The target is a DUF4936 family protein from unclassified Aquabacterium.

Target sequence: MTTADAAPAKALFIYYKVDPAHAQAFENAVRQMQTALRQSHENLTARLWVRAEAKASAQTWMETYEHPDGVSVLLATLIELAAQDLPAGQIGDRHAEMFSNID

Starting nanobody, numbered sequentially along the chain: EVQLLESGGGEVQPGGSLRLSCAASGFTVSDSFMSWYRQAPGKQREWVSIILRDGETDYAESVKGRFTISRDNAKNTLYLQMSSLRAEDTAVYYCARIEFGYPGFGGNVKLYWGQGTLVTVKP

This is the structural model for those sequences.
């Protein structure tokens, strides 16, 4: 039942450059935000990743968010509202994209 | 110029009801993500409710089942219907427009605030 009602689950991928001078404080804040989001949203998977780069340059970080039912537009909006309170650390724009799982 | 003007606050007995309004100008409410926040004395401003462009809504756990966010597109007005009010609901209530700087939800999030309307739930 429901093949006509099935929609691919979407995940939220967010990436930006991080100022090395603020990186430790910014990581702490992102992890606190992700913990609070997991407490408010049952079964939410939230992770923080870094692209391997030389330490002397600004790094690219990625936040990923997944949920068994997919990350809805509403949930993505609430995540981005929570991110508004993050301290200084990001350089440039915060890029957010939704991807569907390839089955 | 974006303007948000809240009204409908006042004093109410516990268990009572109030309806807050937010008249908007300079933008179209139905094309925006709209939200209510509140700030109790001595506390940080907290999120209360949101309505998305497609009409989907959500609420903070503390108000779920008691508060209803809605809009009247013809009047370009956002509402918050509050029922079963409690002393802890005493706060200045703010209407907010949420603007994202990129398609989807990434980029620079900006919040536009009204001046607020006071709700006092008497003992």
């Amino acid at each position: 039942m429901t093949t006509a009602d099935a929609a691919p689950a979407k995940a939220l991928f967010i990436y930006y450059k991080v100022d090395p001078a603020h990186a430790q404080a910014f990581e702490n804040a992102v992890r606190q935000m992700q913990t609070a989001l997991r407490q408010s949203h049952e079964n939410l998977t939230a992770r923080l990743w870094v692209r391997a780069e030389a330490k002397a340059s600004a790094q690219t970080w990625m936040e990923t968010y997944e949920h068994p039912d997919g990350v809805s537009v509403l949930l993505a909006t609430l995540i981005e509202l929570a991110a508004q309170d993050l301290p200084a650390g990001q350089i440039g724009d915060r890029h957010a994209e939704m991807f569907s799982n390839i089955d | 110029e974006v303007q948000l003007l809240e009204s409908g606050g006042g004093e109410v007995q516990p268990g009572g009801s109030l309806r807050l309004s937010c008249a908007a100008s300079g933008f179209t409410v139905s094309d925006s993500f709209m939200s209510w926040y509140r700030q109790a004395p001595g506390k940080q401003r907290e999120w209360v409710s949101i309505i998305l462009r497609d009409g989907e809504t959500d609420y903070a756990e503390s108000v779920k089942g008691r508060f209803t966010i809605s809009r009247d597109n013809a009047k370009n007005t956002l509402y918050l219907q509050m029922s079963s009010l409690r002393a802890e609901d005493t706060a200045v209530y703010y209407c907010a427009r949420i603007e994202f700087g990129y398609p989807g939800f990434g980029g620079n999030v900006k919040l536009y605030w009204g001046q607020g309307t006071l709700v006092t739930v008497k003992p």

All structures here are predicted, and every judgement of binding is computed from their interfaces rather than measured.

The first design mutates the binder's glutamate 56 to isoleucine in CDR2, where the glutamate rests against target Leu74. By the model, it is less likely to bind, and the starting sequence remains the template. The variant has no reliable placement on the target, so contacts cannot explain the loss.

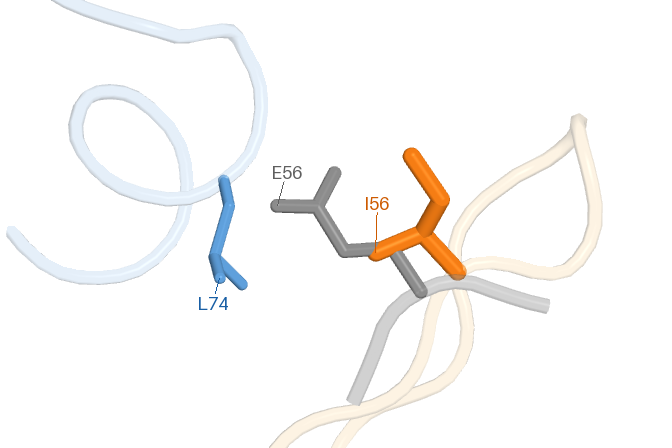
Glutamate 56 to isoleucine beside target Leu74, with the old side chain gray, the new one orange and the target blue. In every panel, a dashed line is a polar contact in that particular model; the discussion ignores those that don't recur across predictions.

Two CDR3 mutations follow, isoleucine 98 to valine and glycine 106 to tyrosine. Ile98 contacts target Leu81, while Gly106 only grazes Glu80, Arg94 and Ala96. The model finds this design more likely to bind, and it becomes the template. Val98 retains Leu81, and Tyr106 lies against target Val73, Ala76 and Met98. Binder Asn108 also reaches target Asp93, while Phe105 leaves Ala76. An aromatic ring bridging the target's helix and strand plausibly helps, although neither mutation is tested alone.

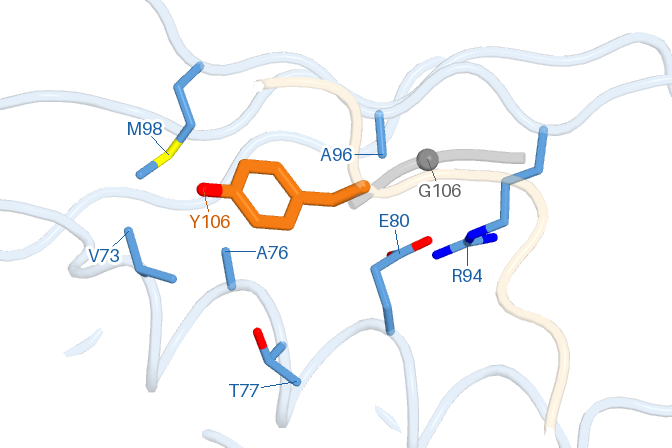
Glycine 106 to tyrosine among target residues including Val73, Ala76 and Met98.

Arginine 53 to aspartate reverses a CDR2 charge that has no lasting contact with the target. Predicted binding becomes more likely, and the mutation is carried forward. Asp53 has no steady partner either, leaving the gain unexplained by contacts; longer-range electrostatics or loop shape may contribute.

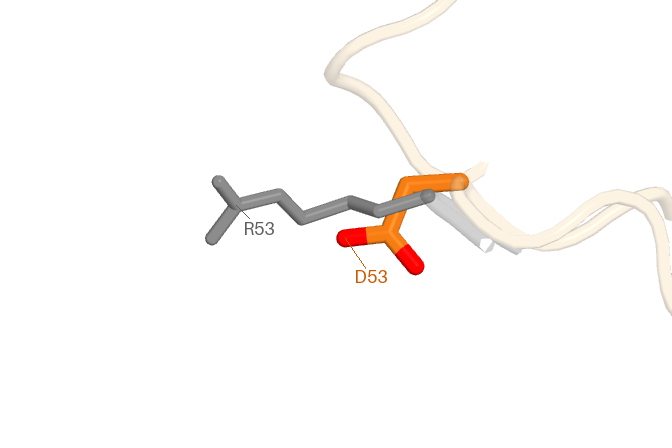
Arginine 53 to aspartate, with no target residue near enough to draw.

The next design combines aspartate 58 to serine with tyrosine 106 to phenylalanine. Asp58 touches target Leu74 and Leu78, and Tyr106 covers Val73, Ala76 and Met98. The modelled likelihood of binding is about the same, so the template stands. Ser58 keeps only Leu74, and Phe106 merely brushes target His95 and Ala96, suggesting that the tyrosine's particular contacts are not essential.

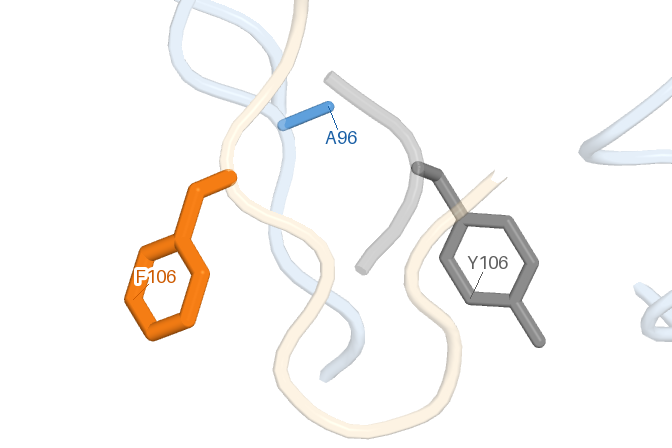
Tyrosine 106 to phenylalanine near target Ala96, with the old binder overlaid on the new pose.

Valine 98 to tryptophan enlarges a binder side chain that meets target Leu81. This design is far less likely to bind, by the model, and is dropped. Trp98 reaches target Thr77 and Leu81, binder Tyr37 and Trp47 also gain Leu81, and Tyr106 gains target Glu80. Binder Phe100, however, loses Thr77. The indole probably disturbs the existing fit despite the added contacts.

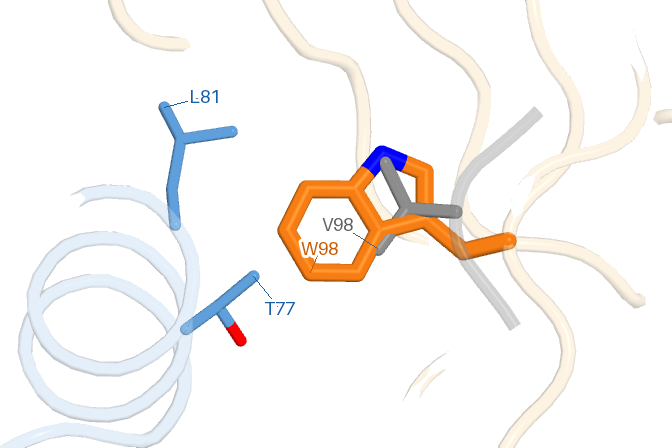
Valine 98 to tryptophan beside target Thr77 and Leu81.

Valine 98 to tyrosine is then paired with asparagine 108 to phenylalanine. The valine contacts target Leu81; the asparagine lies against target Asp93 and hydrogen-bonds to the Arg94 backbone. The model makes binding much less likely, and neither mutation is kept. No dependable complex emerges. Crowding at position 98 or removal of the hydrogen-bonding amide could be responsible.

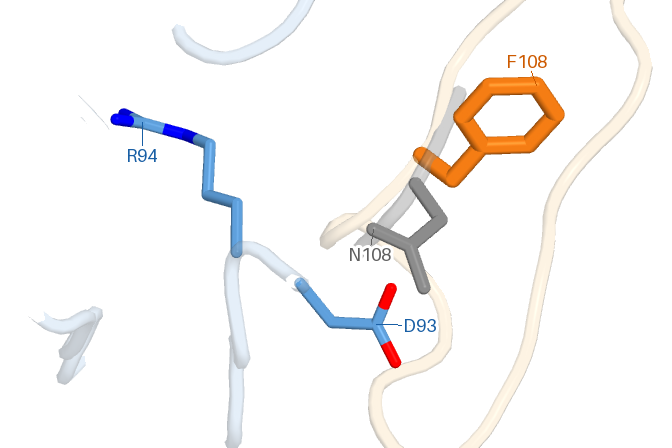
Asparagine 108 to phenylalanine near target Asp93 and Arg94.

Phenylalanine 100 to tyrosine adds a hydroxyl to a CDR3 ring resting on target Thr77 and Glu80. The design is predicted to be about as likely to bind as the template, which is retained. Tyr100 keeps both partners, so the shared ring appears to do the work.

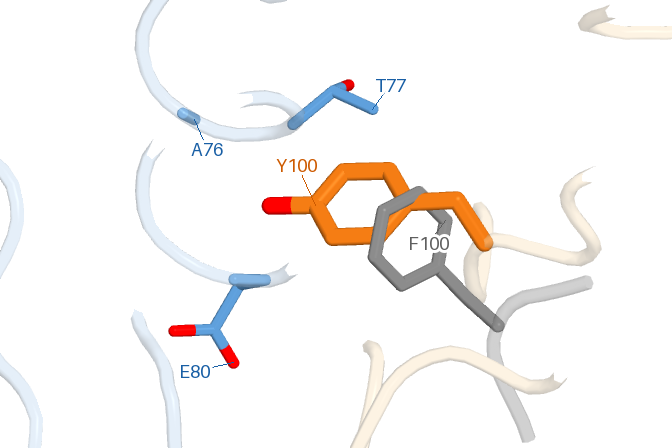
Phenylalanine 100 to tyrosine with target Ala76, Thr77 and Glu80.

Further along CDR3, valine 109 to histidine replaces a residue touching target Glu80 and Gln84. The modelled chance of binding falls sharply, and the mutation is discarded. His109 keeps only Glu80, and binder Asn108 loses its hydrogen bond to the target's Arg94 backbone. The larger ring may displace this stretch of loop.

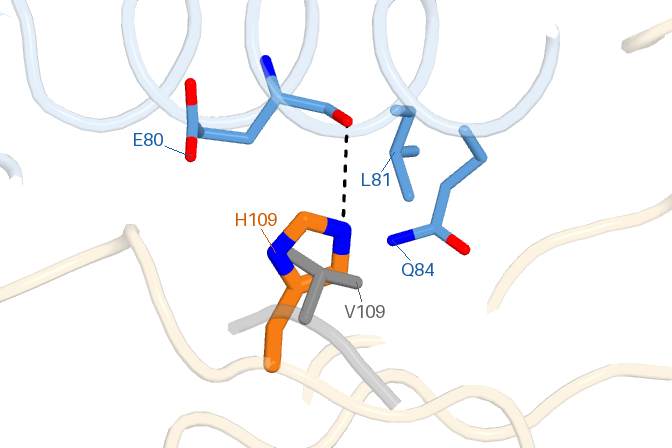
Valine 109 to histidine beside target Glu80, Leu81 and Gln84.

Valine 98 to tyrosine now appears alone, at the binder's contact with target Leu81. The design is far less likely to bind in the model, leaving the template unchanged. It cannot be placed with confidence. Tyrosine therefore causes a large loss without any mutation at position 108, and together with tryptophan it suggests little room for an aromatic ring here.

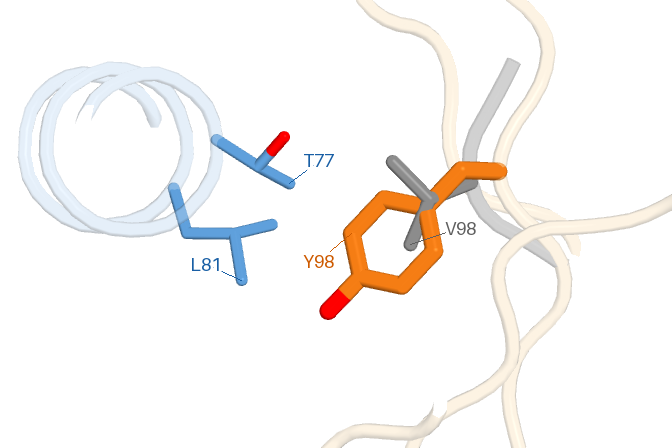
Valine 98 to tyrosine beside target Thr77 and Leu81.

Phenylalanine 105 to aspartate alters a CDR3 residue with no persistent target contact in the template. By the model, binding is more likely, and this design takes over as template. Asp105 lies against target His95 and Glu97, hydrogen-bonding to His95 and the Ala96 backbone. These polar bonds to the strand apparently outweigh any repulsion from the like-charged Glu97.

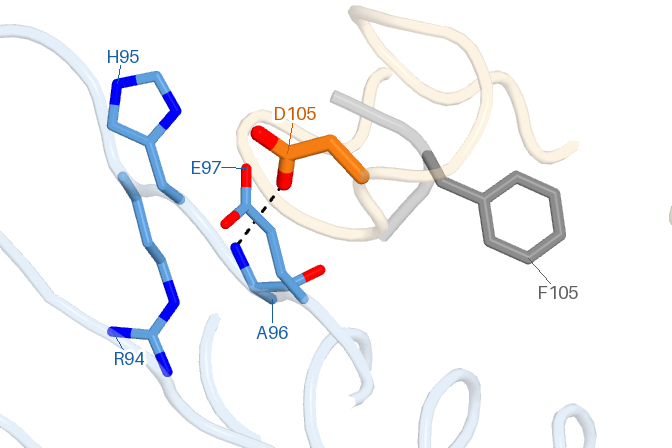
Phenylalanine 105 to aspartate along target Arg94, His95, Ala96 and Glu97.

Aspartate 58 to glycine removes the CDR2 side chain that meets target Leu74 and Leu78. The predicted likelihood of binding hardly moves, and the template keeps Asp58. Gly58 only skims Leu74. As the serine design also suggests, the aspartate seems to add little, which is reasonable for a carboxylate facing leucines.

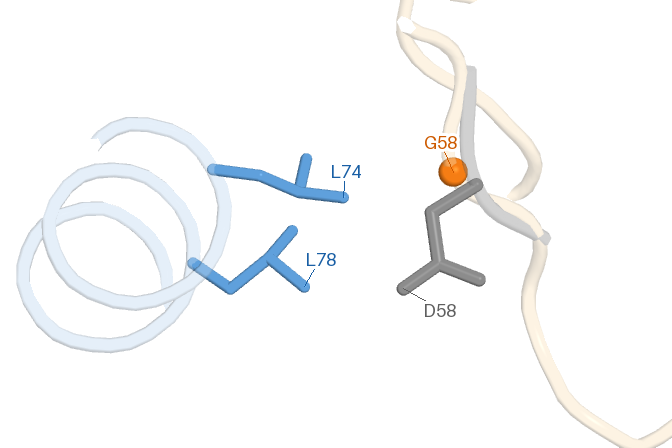
Aspartate 58 to glycine near target Leu74 and Leu78.

Another design joins phenylalanine 33 to methionine, tyrosine 102 to phenylalanine and glycine 107 to arginine. Phe33, in CDR1, covers target Val73 and Thr77; Tyr102 has no steady partner; Gly107 grazes target Glu80, Arg94 and Ala96. The model rates the combination much less likely to bind, and it is set aside. Met33 scarcely reaches Thr77, and Phe102 stays uninvolved. Arg107 lies along target Arg94, His95 and Ala96, and binder Leu111 gains target Leu81, but Asp105 loses its hydrogen bonds to the strand. Either that disruption or the missing ring at position 33 could account for the result.

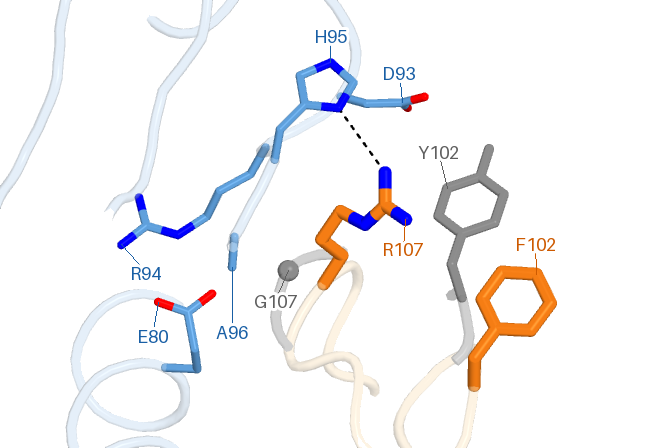
Glycine 107 to arginine and tyrosine 102 to phenylalanine, with target Glu80 and Asp93 through Ala96.

Phenylalanine 33 to threonine comes with aspartate 58 to tryptophan and valine 109 to tryptophan. The original residues all touch the target helix, at Val73 and Thr77, Leu74 and Leu78, and Glu80 and Gln84 respectively. Binding is predicted to be far less likely, so the template holds. Without a trustworthy pose, the loss of one ring cannot be separated from the bulk added elsewhere.

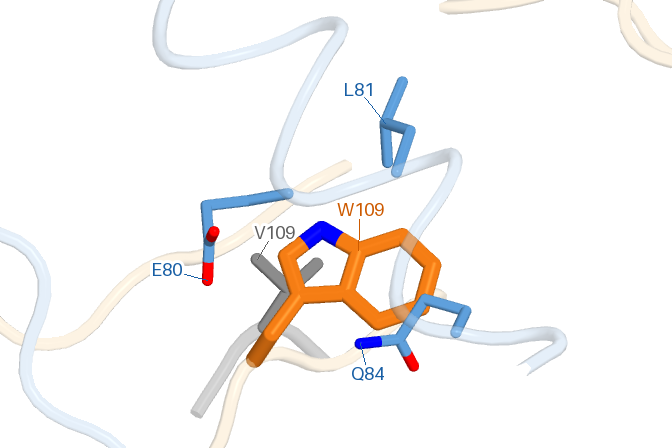
Valine 109 to tryptophan near target Glu80, Leu81 and Gln84, with the variant overlaid on the template's pose.

Next come isoleucine 50 to phenylalanine, valine 98 to tyrosine and aspartate 105 to phenylalanine. Ile50 lightly contacts target Leu74, Thr77, Leu78 and Leu81, Val98 meets Leu81, and Asp105 bonds to target His95 and Ala96. This design is much less likely to bind, by the model, and is not adopted. No convincing complex forms. Tyr98 alone could explain this, and Phe105 reverses an earlier gain, so little can be inferred about Phe50.

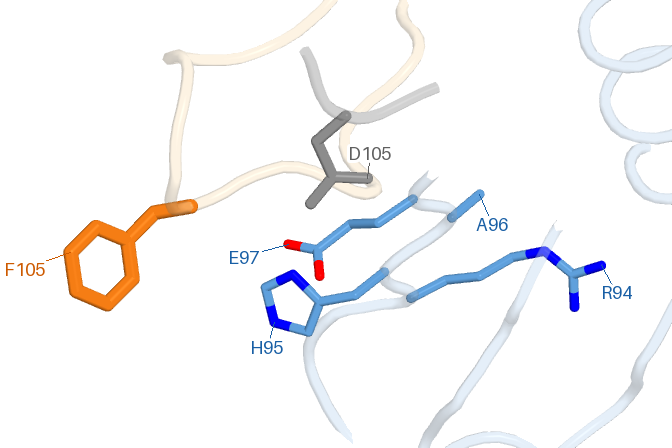
Aspartate 105 to phenylalanine near target Arg94 through Glu97, with the variant overlaid on the template's pose.

Within CDR3, aspartate 105 to isoleucine accompanies tyrosine 106 to leucine and valine 109 to alanine. Asp105 bonds to the target strand, Tyr106 covers target Val73, Ala76, Ala96 and Met98 while pairing backbones with Ala96, and Val109 touches Glu80 and Gln84. The model finds binding less likely, and the template is unchanged. Ile105 just brushes target His95, and Leu106 has no stable contact. The Ala109 backbone bonds to target Gln84, which binder Leu111 also reaches, but this probably cannot compensate for releasing the strand.

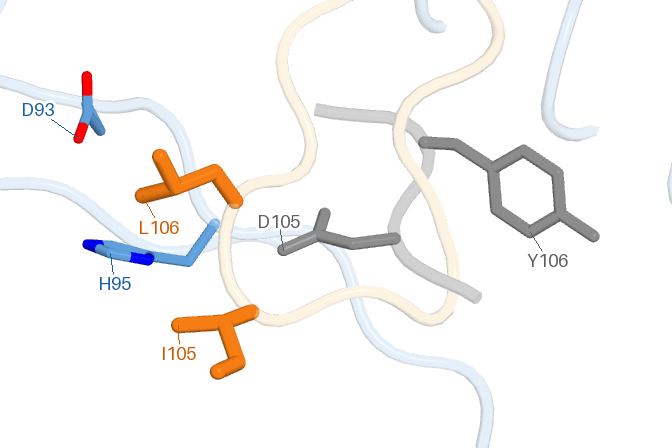
Tyrosine 106 to leucine and aspartate 105 to isoleucine near target Asp93 and His95, with the old binder overlaid on the new pose.

Serine 30 to arginine and glycine 101 to proline are combined with valine 109 to alanine. Of the original residues, only Val109 consistently touches the target, at Glu80 and Gln84. The design is more likely to bind, by the model, and becomes the template. Ala109 rests on Glu80 and hydrogen-bonds through its backbone to Glu80 and Gln84. Binder Phe100 now holds Glu80 steadily, the Asn108 backbone bonds to it, and Leu111 meets target Leu81. Arg30 and Pro101 make no steady contact. Alanine may let the backbone approach the helix, and proline may stiffen the loop, but their contributions are not isolated.

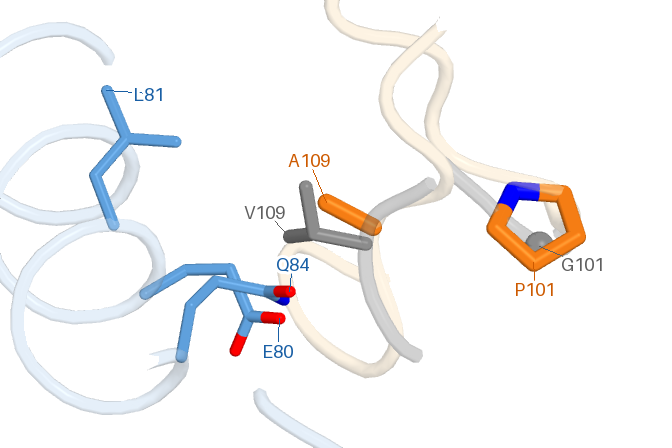
Valine 109 to alanine and glycine 101 to proline, with target Glu80, Leu81 and Gln84.

Phenylalanine 100 to threonine, asparagine 108 to glycine and alanine 109 to glycine each shorten a CDR3 side chain. On the target, Phe100 contacts Thr77 and Glu80, Asn108 bonds to Glu80 and Asp93, and Ala109 bonds to Glu80 and Gln84. Predicted binding becomes far less likely, and the mutations are rejected. Thr100 loses steady contact, Gly108 touches only faintly, and Gly109 retains just the Gln84 bond. Binder Leu52 and Asp105 also release target Val73 and His95, respectively. Lost packing and a more flexible loop may both contribute.

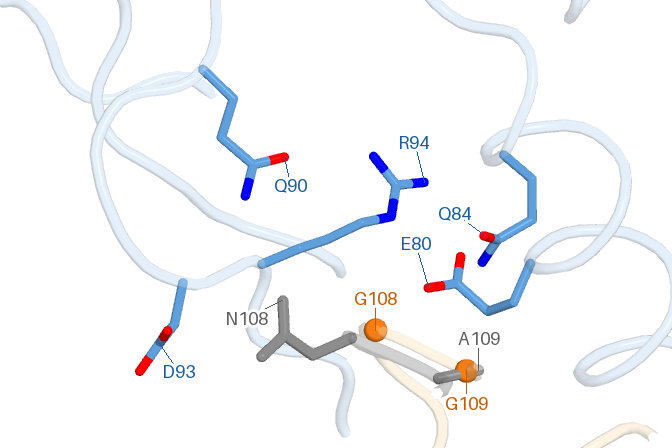
Asparagine 108 to glycine and alanine 109 to glycine, with target residues including Glu80, Gln84 and Asp93.

The best design overall carries serine 30 to arginine, arginine 53 to aspartate, isoleucine 98 to valine, glycine 101 to proline, phenylalanine 105 to aspartate, glycine 106 to tyrosine and valine 109 to alanine. By the model, it is far more likely to bind than the starting nanobody, and its interface is confidently predicted.

Final sequence: EVQLLESGGGEVQPGGSLRLSCAASGFTVRDSFMSWYRQAPGKQREWVSIILDDGETDYAESVKGRFTISRDNAKNTLYLQMSSLRAEDTAVYYCARVEFPYPGDYGNAKLYWGQGTLVTVKP

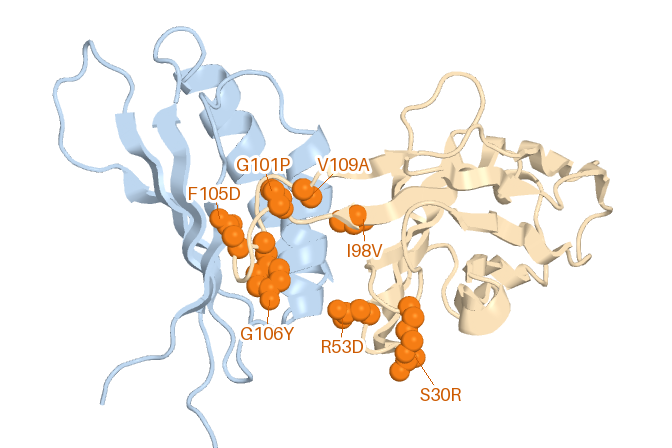
The final complex, with the target pale blue, the binder pale orange and the mutated side chains as orange spheres.

The predictions favor a binder that covers the target's helix with mostly hydrophobic side chains and hydrogen-bonds to the neighbouring strand. Binder Phe33, Trp47, Leu52, Val98 and Leu111 cover target Val73, Leu74, Thr77, Leu78 and Leu81, while either phenylalanine or tyrosine at position 100 suits Thr77 and Glu80. At the strand, binder Asp105 supplies polar bonds to His95 and Ala96, with an aromatic residue beside it at 106. Binder Asn108 and a small residue at 109 accompany bonds to target Asp93, Glu80 and Gln84. In CDR2, aspartate is preferred to arginine at 53 and glutamate to isoleucine at 56, whereas 58 tolerates smaller residues. The predictions disfavor aromatic bulk at 98 and large rings at 109. Less certainly, since these mutations come only in combinations, they also disfavor removing the rings at 33 or 100, placing arginine at 107, or reducing 108 and 109 to glycine.